Client: The target is the citrate lyase acyl carrier protein from Cetobacterium: MEIKVKAVAGTLESSDIYIILEPNTNGIELEMESVVMGQYGEDVKRVILESLEELGVTSAKIFVNDKGAIEPVIKSRIQTVVTRAAQQKFTWK

The starting antibody Fv, numbered sequentially along each chain, is: VH: QVQLVQSGAEVKKPGASVKVSCKAFGYNFLNYSIHWVRQAPGQGLEWVGWIIGGGRFTNYAQKFQGRVTMTRDTSISTAYMELSRLRSDDTAVYYCAREDNDTNSFDIWGQGTMVTVSS VL: DIQMTQSPSSVSASVGDRVTIACRASESIYTSLNWYQQRPGKAPQLLIYAASNLQSGVPSRFSGSGSGTDFTLTINSLQPEDFATYYCQQNKQFPETFGGGTKLEIK

Predicted structure:
């Protein structure tokens, strides 16, 4: 799925994740902050990258500020931001 | 009610630095990114940079890279833009603006801060 | 970087006129285009986001259209308060760039 425009999803509230997704030509670049970085940072990163792969995103720059989101929240915000940035109505089945 | 209030006008000499503040009222400052935009006298709007809501990530226009630093102090709901090694063509009004999370447009602007660089 | 070109740089018009302002991007920005109004001595104000959506509180005489590289702001039945400078701005990607502005003056 081609990332066409910068988009934002999520919030900086407790238990949420704030995501900015931007077009890129050089593969996936992830910059992440997390309130649980030491304990769960690799898990949060893994869920983000797996979700992008599932949606077929091969090139994007992603900025993430995680406030303790659980996996279903992370996946939901990634889906929203990718849908917005690809300017497509995503029919997730 | 929702507003951004900027620090007062500054007069600086070439080579100095300036730090402009932008204080947020009436909304949760942490939830929104801040952009900085400048306007030289009689000229158009020029994007300077952006700082992420609730974090430290920034993006600066290339012409300012290495001279501008954007920060925020969440305890007082204030964003800052510091521009160093000032020169006369940095004379401008500097605006801060809030990026709306749904539209990604600049829906709230500060009143502007005049920075004058003269010898 | 995406360059934004506005035309005309200025326009003279009378109250009641219809005015059209153009904005062109150096590459496709899809619909990631915003319009701002700046009155003399004031900060800019958002008019239109995503090429065609009116910001809350903006009069319906303002409209935006276009996608890709070519965009238009139209003011129907010009009012005295509409004499200002208008800027387009792309938010497709960083750096977020502005057009050079169009100054709308009373004839």
């Amino acid at each position: 799925m081609e990332i066409k425009v910068k988009a934002v999803a999520g919030t900086l509230e407790s238990s949420d994740i704030y995501i900015i997704l931007e077009p890129n030509t050089n593969g996936i670049e992830l910059e992440m902050e997390s309130v649980v970085m030491g304990q769960y940072g690799e898990d949060v990163k893994r869920v983000i990258l797996e979700s992008l792969e599932e949606l077929g995103v091969t090139s994007a720059k992603i900025f993430v500020n995680d406030k303790g989101a659980i996996e279903p929240v992370i996946k939901s915000r990634i889906q929203t931001v990718v849908t917005r940035a690809a300017q497509q109505k995503f029919t997730w089945k | 009610q929702v507003q951004l209030v900027q620090s007062g006008a500054e007069v600086k000499k070439p080579g100095a630095s300036v730090k402009v503040s932008c204080k947020a009222f009436g909304y949760n400052f942490l939830n929104y990114s801040i952009h900085w935009v400048r306007q030289a006298p009689g000229q158009g709007l020029e994007w300077v940079g952006w700082i992420i809501g609730g974090g430290r990530f920034t993006n600066y226009a290339q012409k300012f890279q290495g001279r501008v630093t954007m920060t925020r102090d969440t305890s007082i709901s204030t964003a800052y833009m510091e521009l160093s090694r000032l020169r006369s063509d940095d004379t401008a009004v500097y605006y801060c603006a809030r990026e709306d999370n749904d539209t990604n447009s600049f829906d709230i602007w500060g009143q502007g801060t005049m920075v004058t660089v003269s010898s | 970087d995406i360059q934004m070109t506005q035309s005309p740089s200025s326009v003279s018009a009378s109250v009641g006129d219809r005015v059209t302002i153009a904005c062109r991007a150096s590459e496709s920005i899809y619909t990631s285009l915003n319009w701002y109004q700046q009155r003399p001595g004031k900060a800019p104000q958002l008019l239109i986001y995503a090429a065609s959506n009116l910001q809350s509180g903006v009069p319906s005489r303002f409209s935006g259209s276009g996608s890709g590289t070519d965009f238009t702001l139209t003011i129907n039945s010009l009012q005295p308060e509409d004499f200002a400078t208008y800027y387009c701005q792309q938010n497709k990607q960083f750096p977020e760039t502005f057009g050079g502005g169009t100054k709308l003056e009373i004839k």

Consultant: All the structures are predicted, and every verdict on binding is computed from them rather than measured.

Client: I'd welcome your opinion on whether VH S33Q, in CDR-H1, pushes the predicted affinity up or down.

Consultant: Up, by a large margin. Serine only grazes target Y18, whereas glutamine hydrogen-bonds to it and rests against target I20. The longer side chain probably fills space that serine leaves empty. Nearby, VH N31 and I52 gain contacts with target L12, and VH W50 with target F63, though VH G54 loses a backbone hydrogen bond to target N65. This becomes the best design so far.

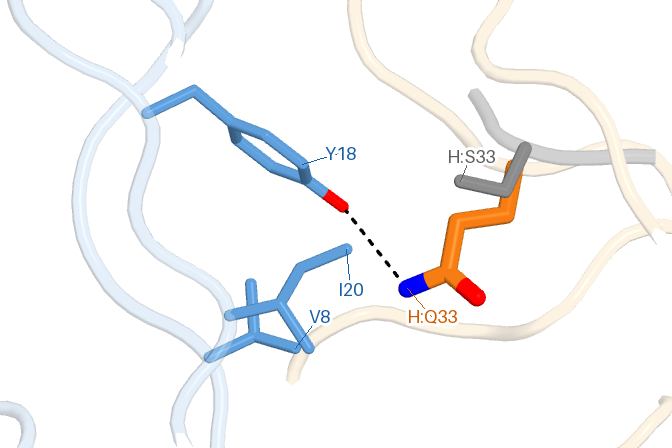
VH S33Q beside target V8, Y18 and I20, with the old side chain gray, the new one orange and target residues blue. The close-ups each come from a single predicted structure, whose polar contacts are dashed; the text counts only contacts that most of the models share.

Client: Which direction does the modelled affinity move with VH L30A, in the same loop?

Consultant: Nowhere; it stays about level. Leucine and alanine both merely brush target L12, so the extra bulk seems to contribute little. Leucine stays.

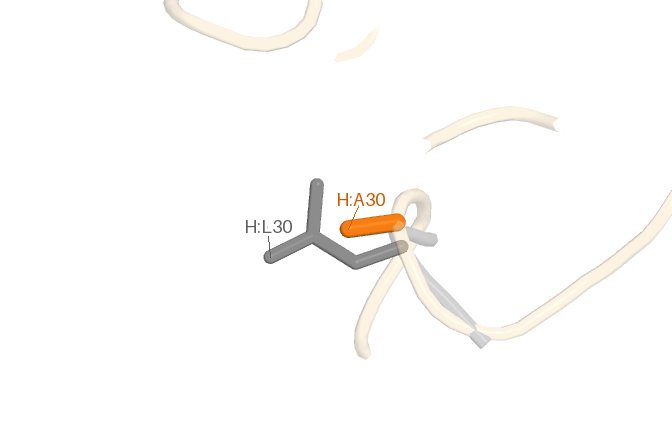
VH L30A, with no target residue close enough to draw.

Client: Hypothetically, would VH N104W, in CDR-H3, make predicted binding worse or better?

Consultant: Far worse. Asparagine hydrogen-bonds to the backbone of target K6. Tryptophan instead lies against target K6, A7 and R84, while VH N101 loses its hydrogen bond to target Y18 and its packing against target V8 and Y18. The large ring may be accommodated at the expense of the rest of the loop. The mutation is dropped.

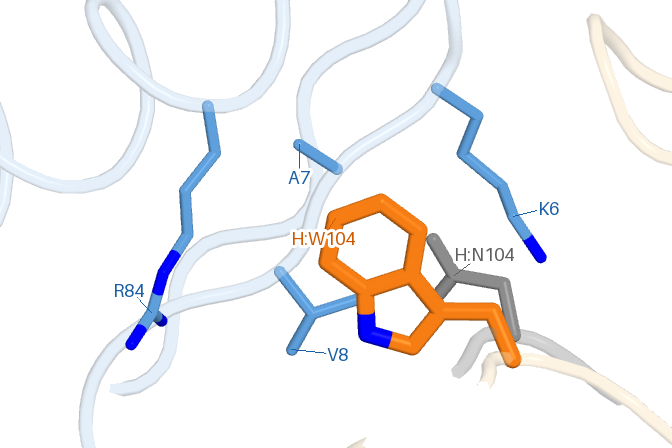
VH N104W with target K6, A7, V8 and R84.

Client: Does VL T31R, in CDR-L1, disrupt the modelled association with the target?

Consultant: No, it is essentially unaffected. Threonine's hydrogen bond to target Q88 disappears, and arginine only skims target Q87, which suggests that the bond matters little. Threonine is retained.

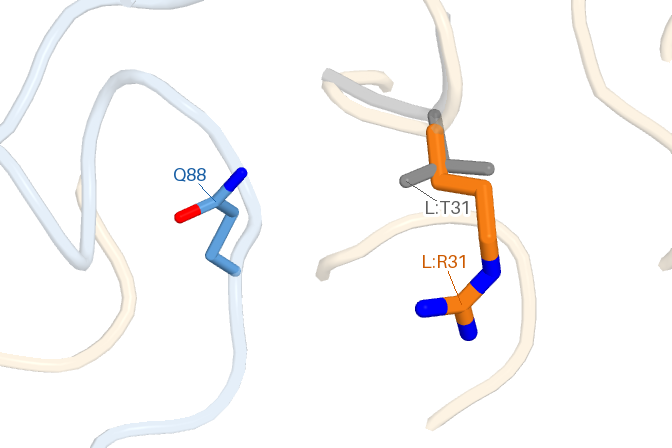
VL T31R with target Q88.

Client: In your opinion, does VH N104L push the expected affinity up or down?

Consultant: Up. Leucine trades asparagine's hydrogen bond to the target K6 backbone for packing against target V8, a contact that VH N101 gives up. An aliphatic side chain plausibly suits that valine, and unlike tryptophan it leaves VH N101 bonded to target Y18. The best design so far now carries VH S33Q/N104L.

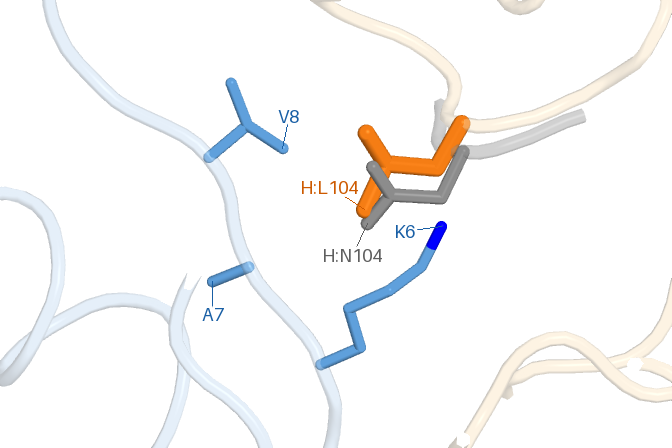
VH N104L with target K6, A7 and V8.

Client: Which way does predicted affinity move with VH I52L, in CDR-H2?

Consultant: It stays put. Both isomers sit against target L12 and Y18. Leucine also reaches target N65, and VH N101 regains target V8, but VL F94 loses contact with target I20. These shifts bring no clear advantage, so isoleucine remains.

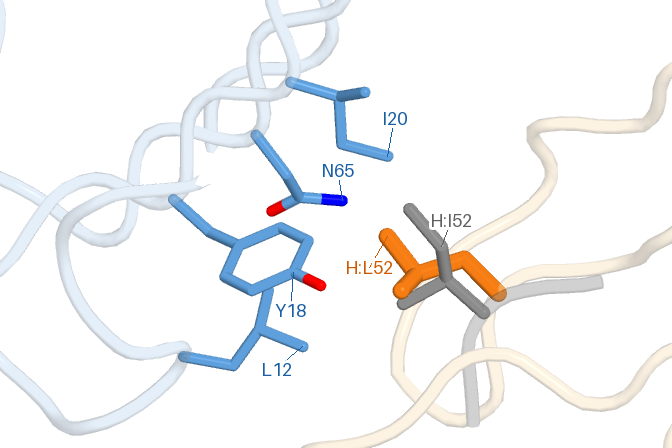
VH I52L with target L12, Y18, I20 and N65.

Client: Would VH N28G, in CDR-H1, be expected to make binding worse or better?

Consultant: Neither better nor worse. Asparagine hydrogen-bonds to target E13, and glycine makes no lasting contact with the target. Polar groups can also bond to water, which may be why the loss costs so little. The mutation is not carried forward.

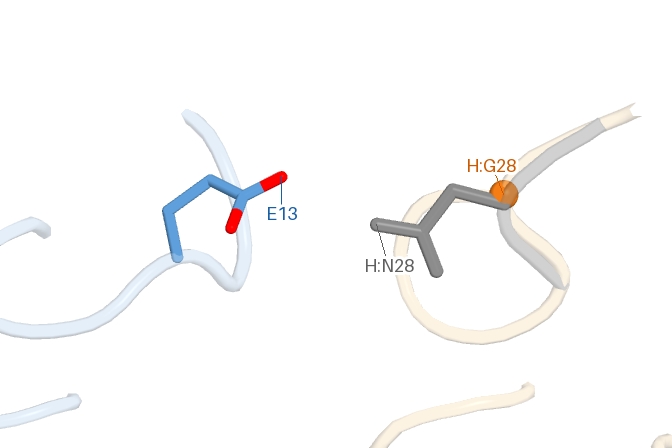
VH N28G with target E13.

Client: Does VH F57L, in CDR-H2, disrupt the predicted association?

Consultant: No, the prediction is that it promotes association. Phenylalanine spreads across target E31, M32, E33 and V64. Leucine packs against only E33 of these, but its backbone now hydrogen-bonds to that residue. Removing the rigid ring may let the loop settle against this target strand. The best design so far becomes VH S33Q/F57L/N104L.

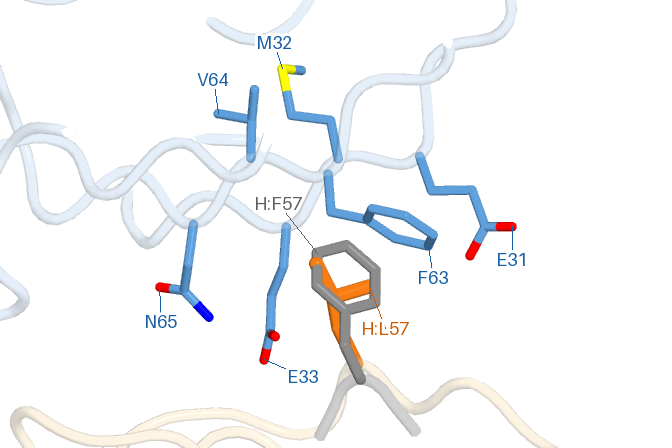
VH F57L with target E31, M32, E33, F63, V64 and N65.

Client: I'd welcome your view on whether VH Q33F sends the computed affinity up or down.

Consultant: Down. Phenylalanine contacts target V8, Y18 and I20, but cannot make glutamine's hydrogen bond to Y18, and VH N101 stops packing against that tyrosine. The ring may be too bulky for a site shared with CDR-H3, though this design alone cannot separate size from the missing bond. Glutamine stays.

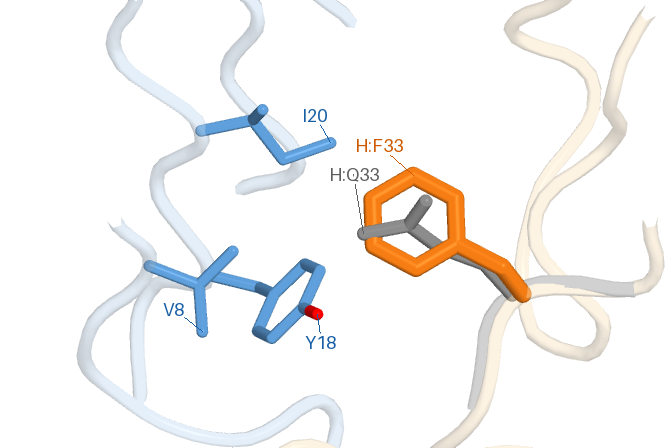
VH Q33F with target V8, Y18 and I20.

Client: Where does the modelled affinity go with VH L57I?

Consultant: Nowhere much. Isoleucine preserves the backbone hydrogen bond and packing with target E33, and adds contacts with target E31 and M32. Touching more of the strand brings no evident benefit, so leucine is kept.

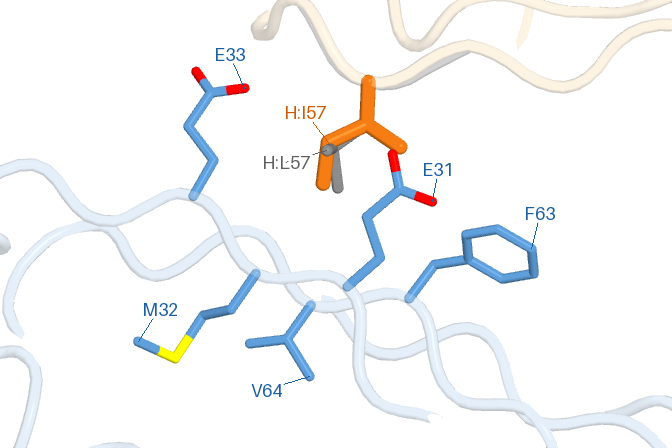
VH L57I with target E31, M32, E33, F63 and V64.

Client: Hypothetically, would VH Q33L make this a worse or a better binder in the predictions?

Consultant: Neither. Leucine still meets target I20, although the hydrogen bond to target Y18 is gone and VH I52 no longer packs against that tyrosine. The bond therefore looks replaceable. Taken with serine and phenylalanine, this suggests that the position needs a medium-sized side chain that reaches target I20 without crowding. Glutamine remains in place.

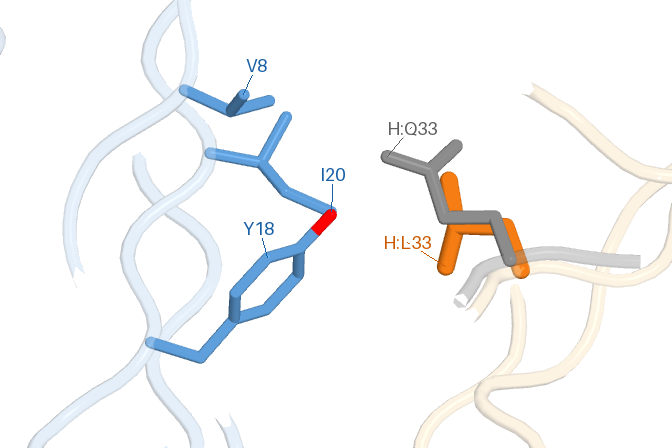
VH Q33L with target V8, Y18 and I20.

Client: Is VL Q93N, in CDR-L3, predicted to disrupt association?

Consultant: No, association looks unaffected. Glutamine leans on target E22. The shorter asparagine hydrogen-bonds to E22 and to the backbone of target P23, and also packs against that proline. The contacts do not explain why the added bonds bring no gain. The mutation is set aside.

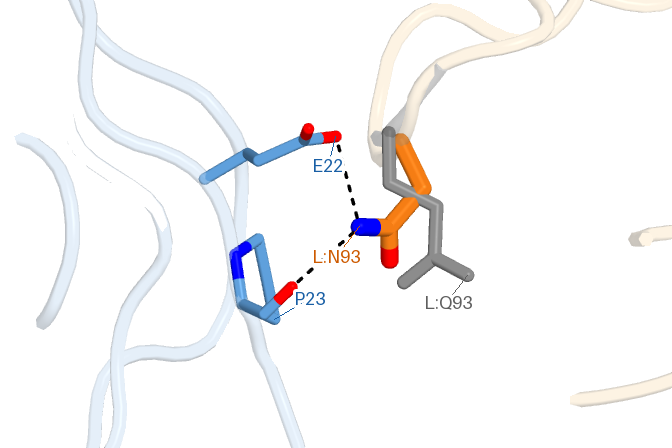
VL Q93N with target E22 and P23.

Client: Would you say VH L57M pushes predicted affinity up or down?

Consultant: Neither direction, it seems. Methionine extends over target E31, M32, E33 and F63 and keeps the backbone hydrogen bond to E33. Leucine, isoleucine and methionine share that bond and rank alike, while phenylalanine lacks it, so I infer that backbone placement matters more here than breadth of contact. Leucine stays.

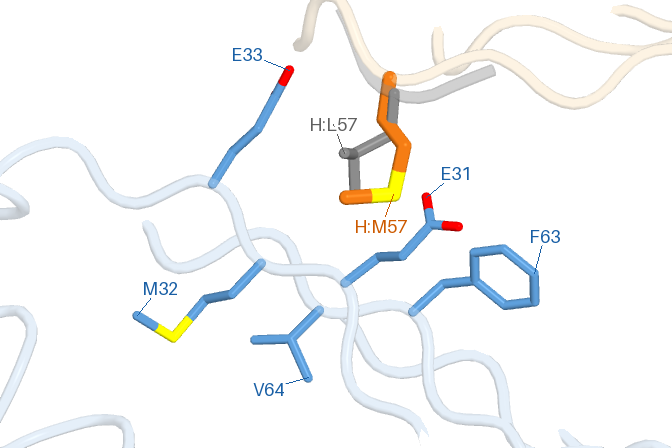
VH L57M with target E31, M32, E33, F63 and V64.

Client: Which direction does computed affinity move with VH I52L, now that the same loop carries VH L57?

Consultant: It again holds steady. Leucine keeps isoleucine's contacts with target L12 and Y18 and adds target N65, as before. Either branching pattern appears to suit this hydrophobic patch, and the best design so far keeps isoleucine.

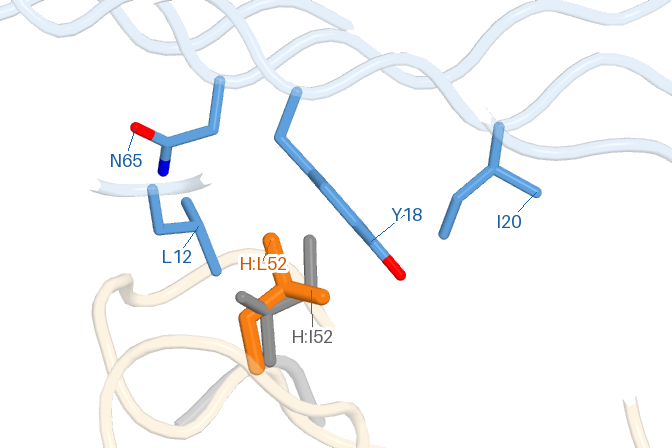
VH I52L with target L12, Y18, I20 and N65.

Client: Would VL N91G, in CDR-L3, make modelled binding worse or better?

Consultant: It comes out about the same. Both residues have only marginal contact with target K6, so there is apparently little to lose by removing the side chain. VH N101 picks up target V8 without a clear benefit. Asparagine is retained.

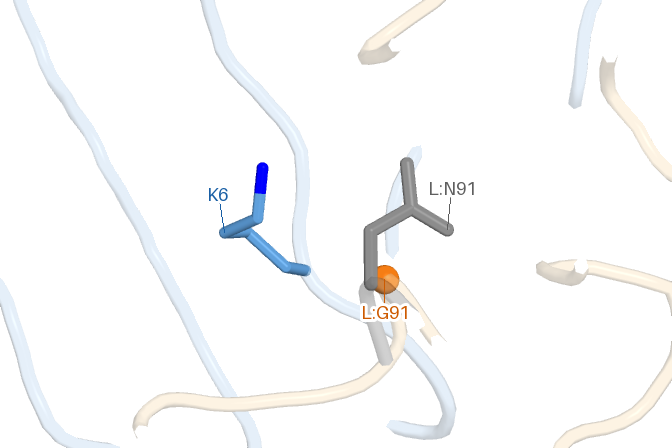
VL N91G with target K6.

Client: Does VL Y30Q, in CDR-L1, disrupt the computed association?

Consultant: No, it is largely unchanged. Tyrosine lies along target K4 and V5, and glutamine covers both while also reaching target Q87. An aromatic ring seems unnecessary against these loop residues, but with no gain from replacing it, tyrosine stays.

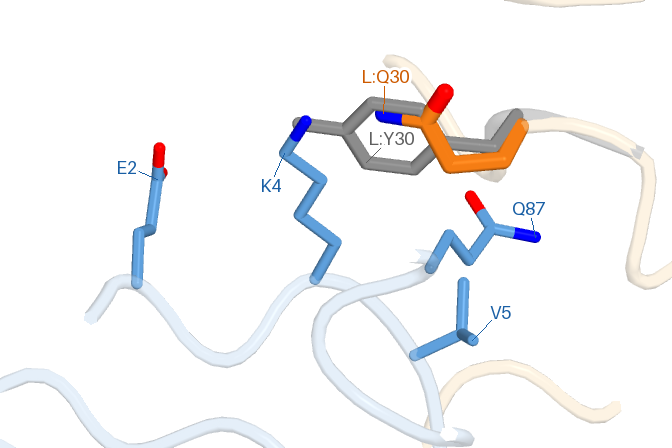
VL Y30Q with target E2, K4, V5 and Q87.

Client: I'd like your opinion on whether VH G55Y, in CDR-H2, moves the expected affinity up or down.

Consultant: Down. Glycine lightly touches target E33 and N65, while tyrosine finds no stable contact. Its neighbours gain some packing but lose backbone hydrogen bonds: VH G54 to target K67, and VH R56 and L57 to target E33. Glycine allows backbone angles that other residues disfavor, so it probably supports the loop shape those bonds require. The mutation is dropped.

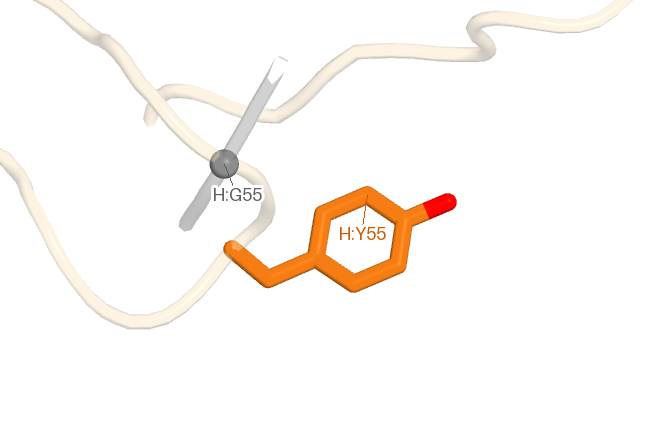
VH G55Y, with the old binder laid onto the new pose and no target residue close enough to draw.

Client: Which design ranks best overall?

Consultant: The one carrying VH S33Q/F57L/N104L with VL unchanged, which is predicted to bind far better than the start and has a confidently modelled interface: VH: QVQLVQSGAEVKKPGASVKVSCKAFGYNFLNYQIHWVRQAPGQGLEWVGWIIGGGRLTNYAQKFQGRVTMTRDTSISTAYMELSRLRSDDTAVYYCAREDNDTLSFDIWGQGTMVTVSS VL: DIQMTQSPSSVSASVGDRVTIACRASESIYTSLNWYQQRPGKAPQLLIYAASNLQSGVPSRFSGSGSGTDFTLTINSLQPEDFATYYCQQNKQFPETFGGGTKLEIK

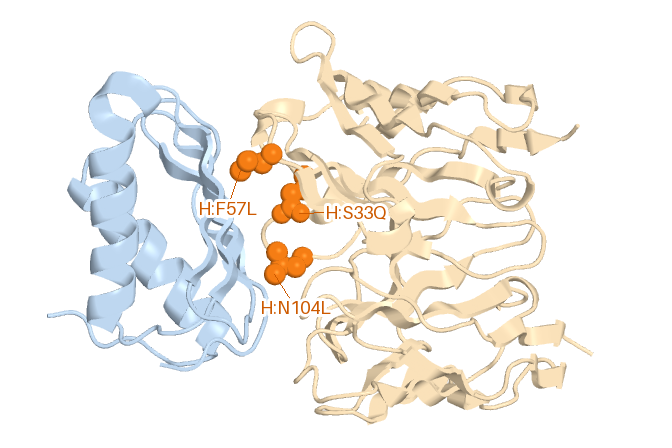
The whole final complex, with the target pale blue, the binder pale orange and the side chains of VH S33Q/F57L/N104L as orange spheres.

Client: What does this target want from a binder?

Consultant: The predictions favor medium-sized side chains against its strands: glutamine or leucine at VH 33 to reach target I20, and leucine at VH 104 against target V8. At VH 57 they favor leucine, isoleucine or methionine, each of which allows a backbone hydrogen bond to target E33.

Around these, VH W50 covers target I20 and F63, isoleucine or leucine at VH 52 meets target L12 and Y18, and VH N101 hydrogen-bonds to Y18. VH N31 bonds to target L12 and E13. Target K6 forms salt bridges with VH E99 and VL E96 and a backbone hydrogen bond with VL K92, while VL F94 packs against target K6, I20, E22 and F63. Apart from VH 52, these positions are not varied, so the case for their aromatic, amide and acidic side chains rests on modelled contacts alone.

The mutations at VH 28 and 30 and at VL 30, 31, 91 and 93 make little predicted difference. The predictions disfavor a residue as short as serine at VH 33, and the aromatic rings tried at VH 33, 55, 57 and 104. They favor keeping glycine at VH 55, and preserving the CDR-H2 backbone bonds and the contact between VH N101 and target Y18 over adding bulk.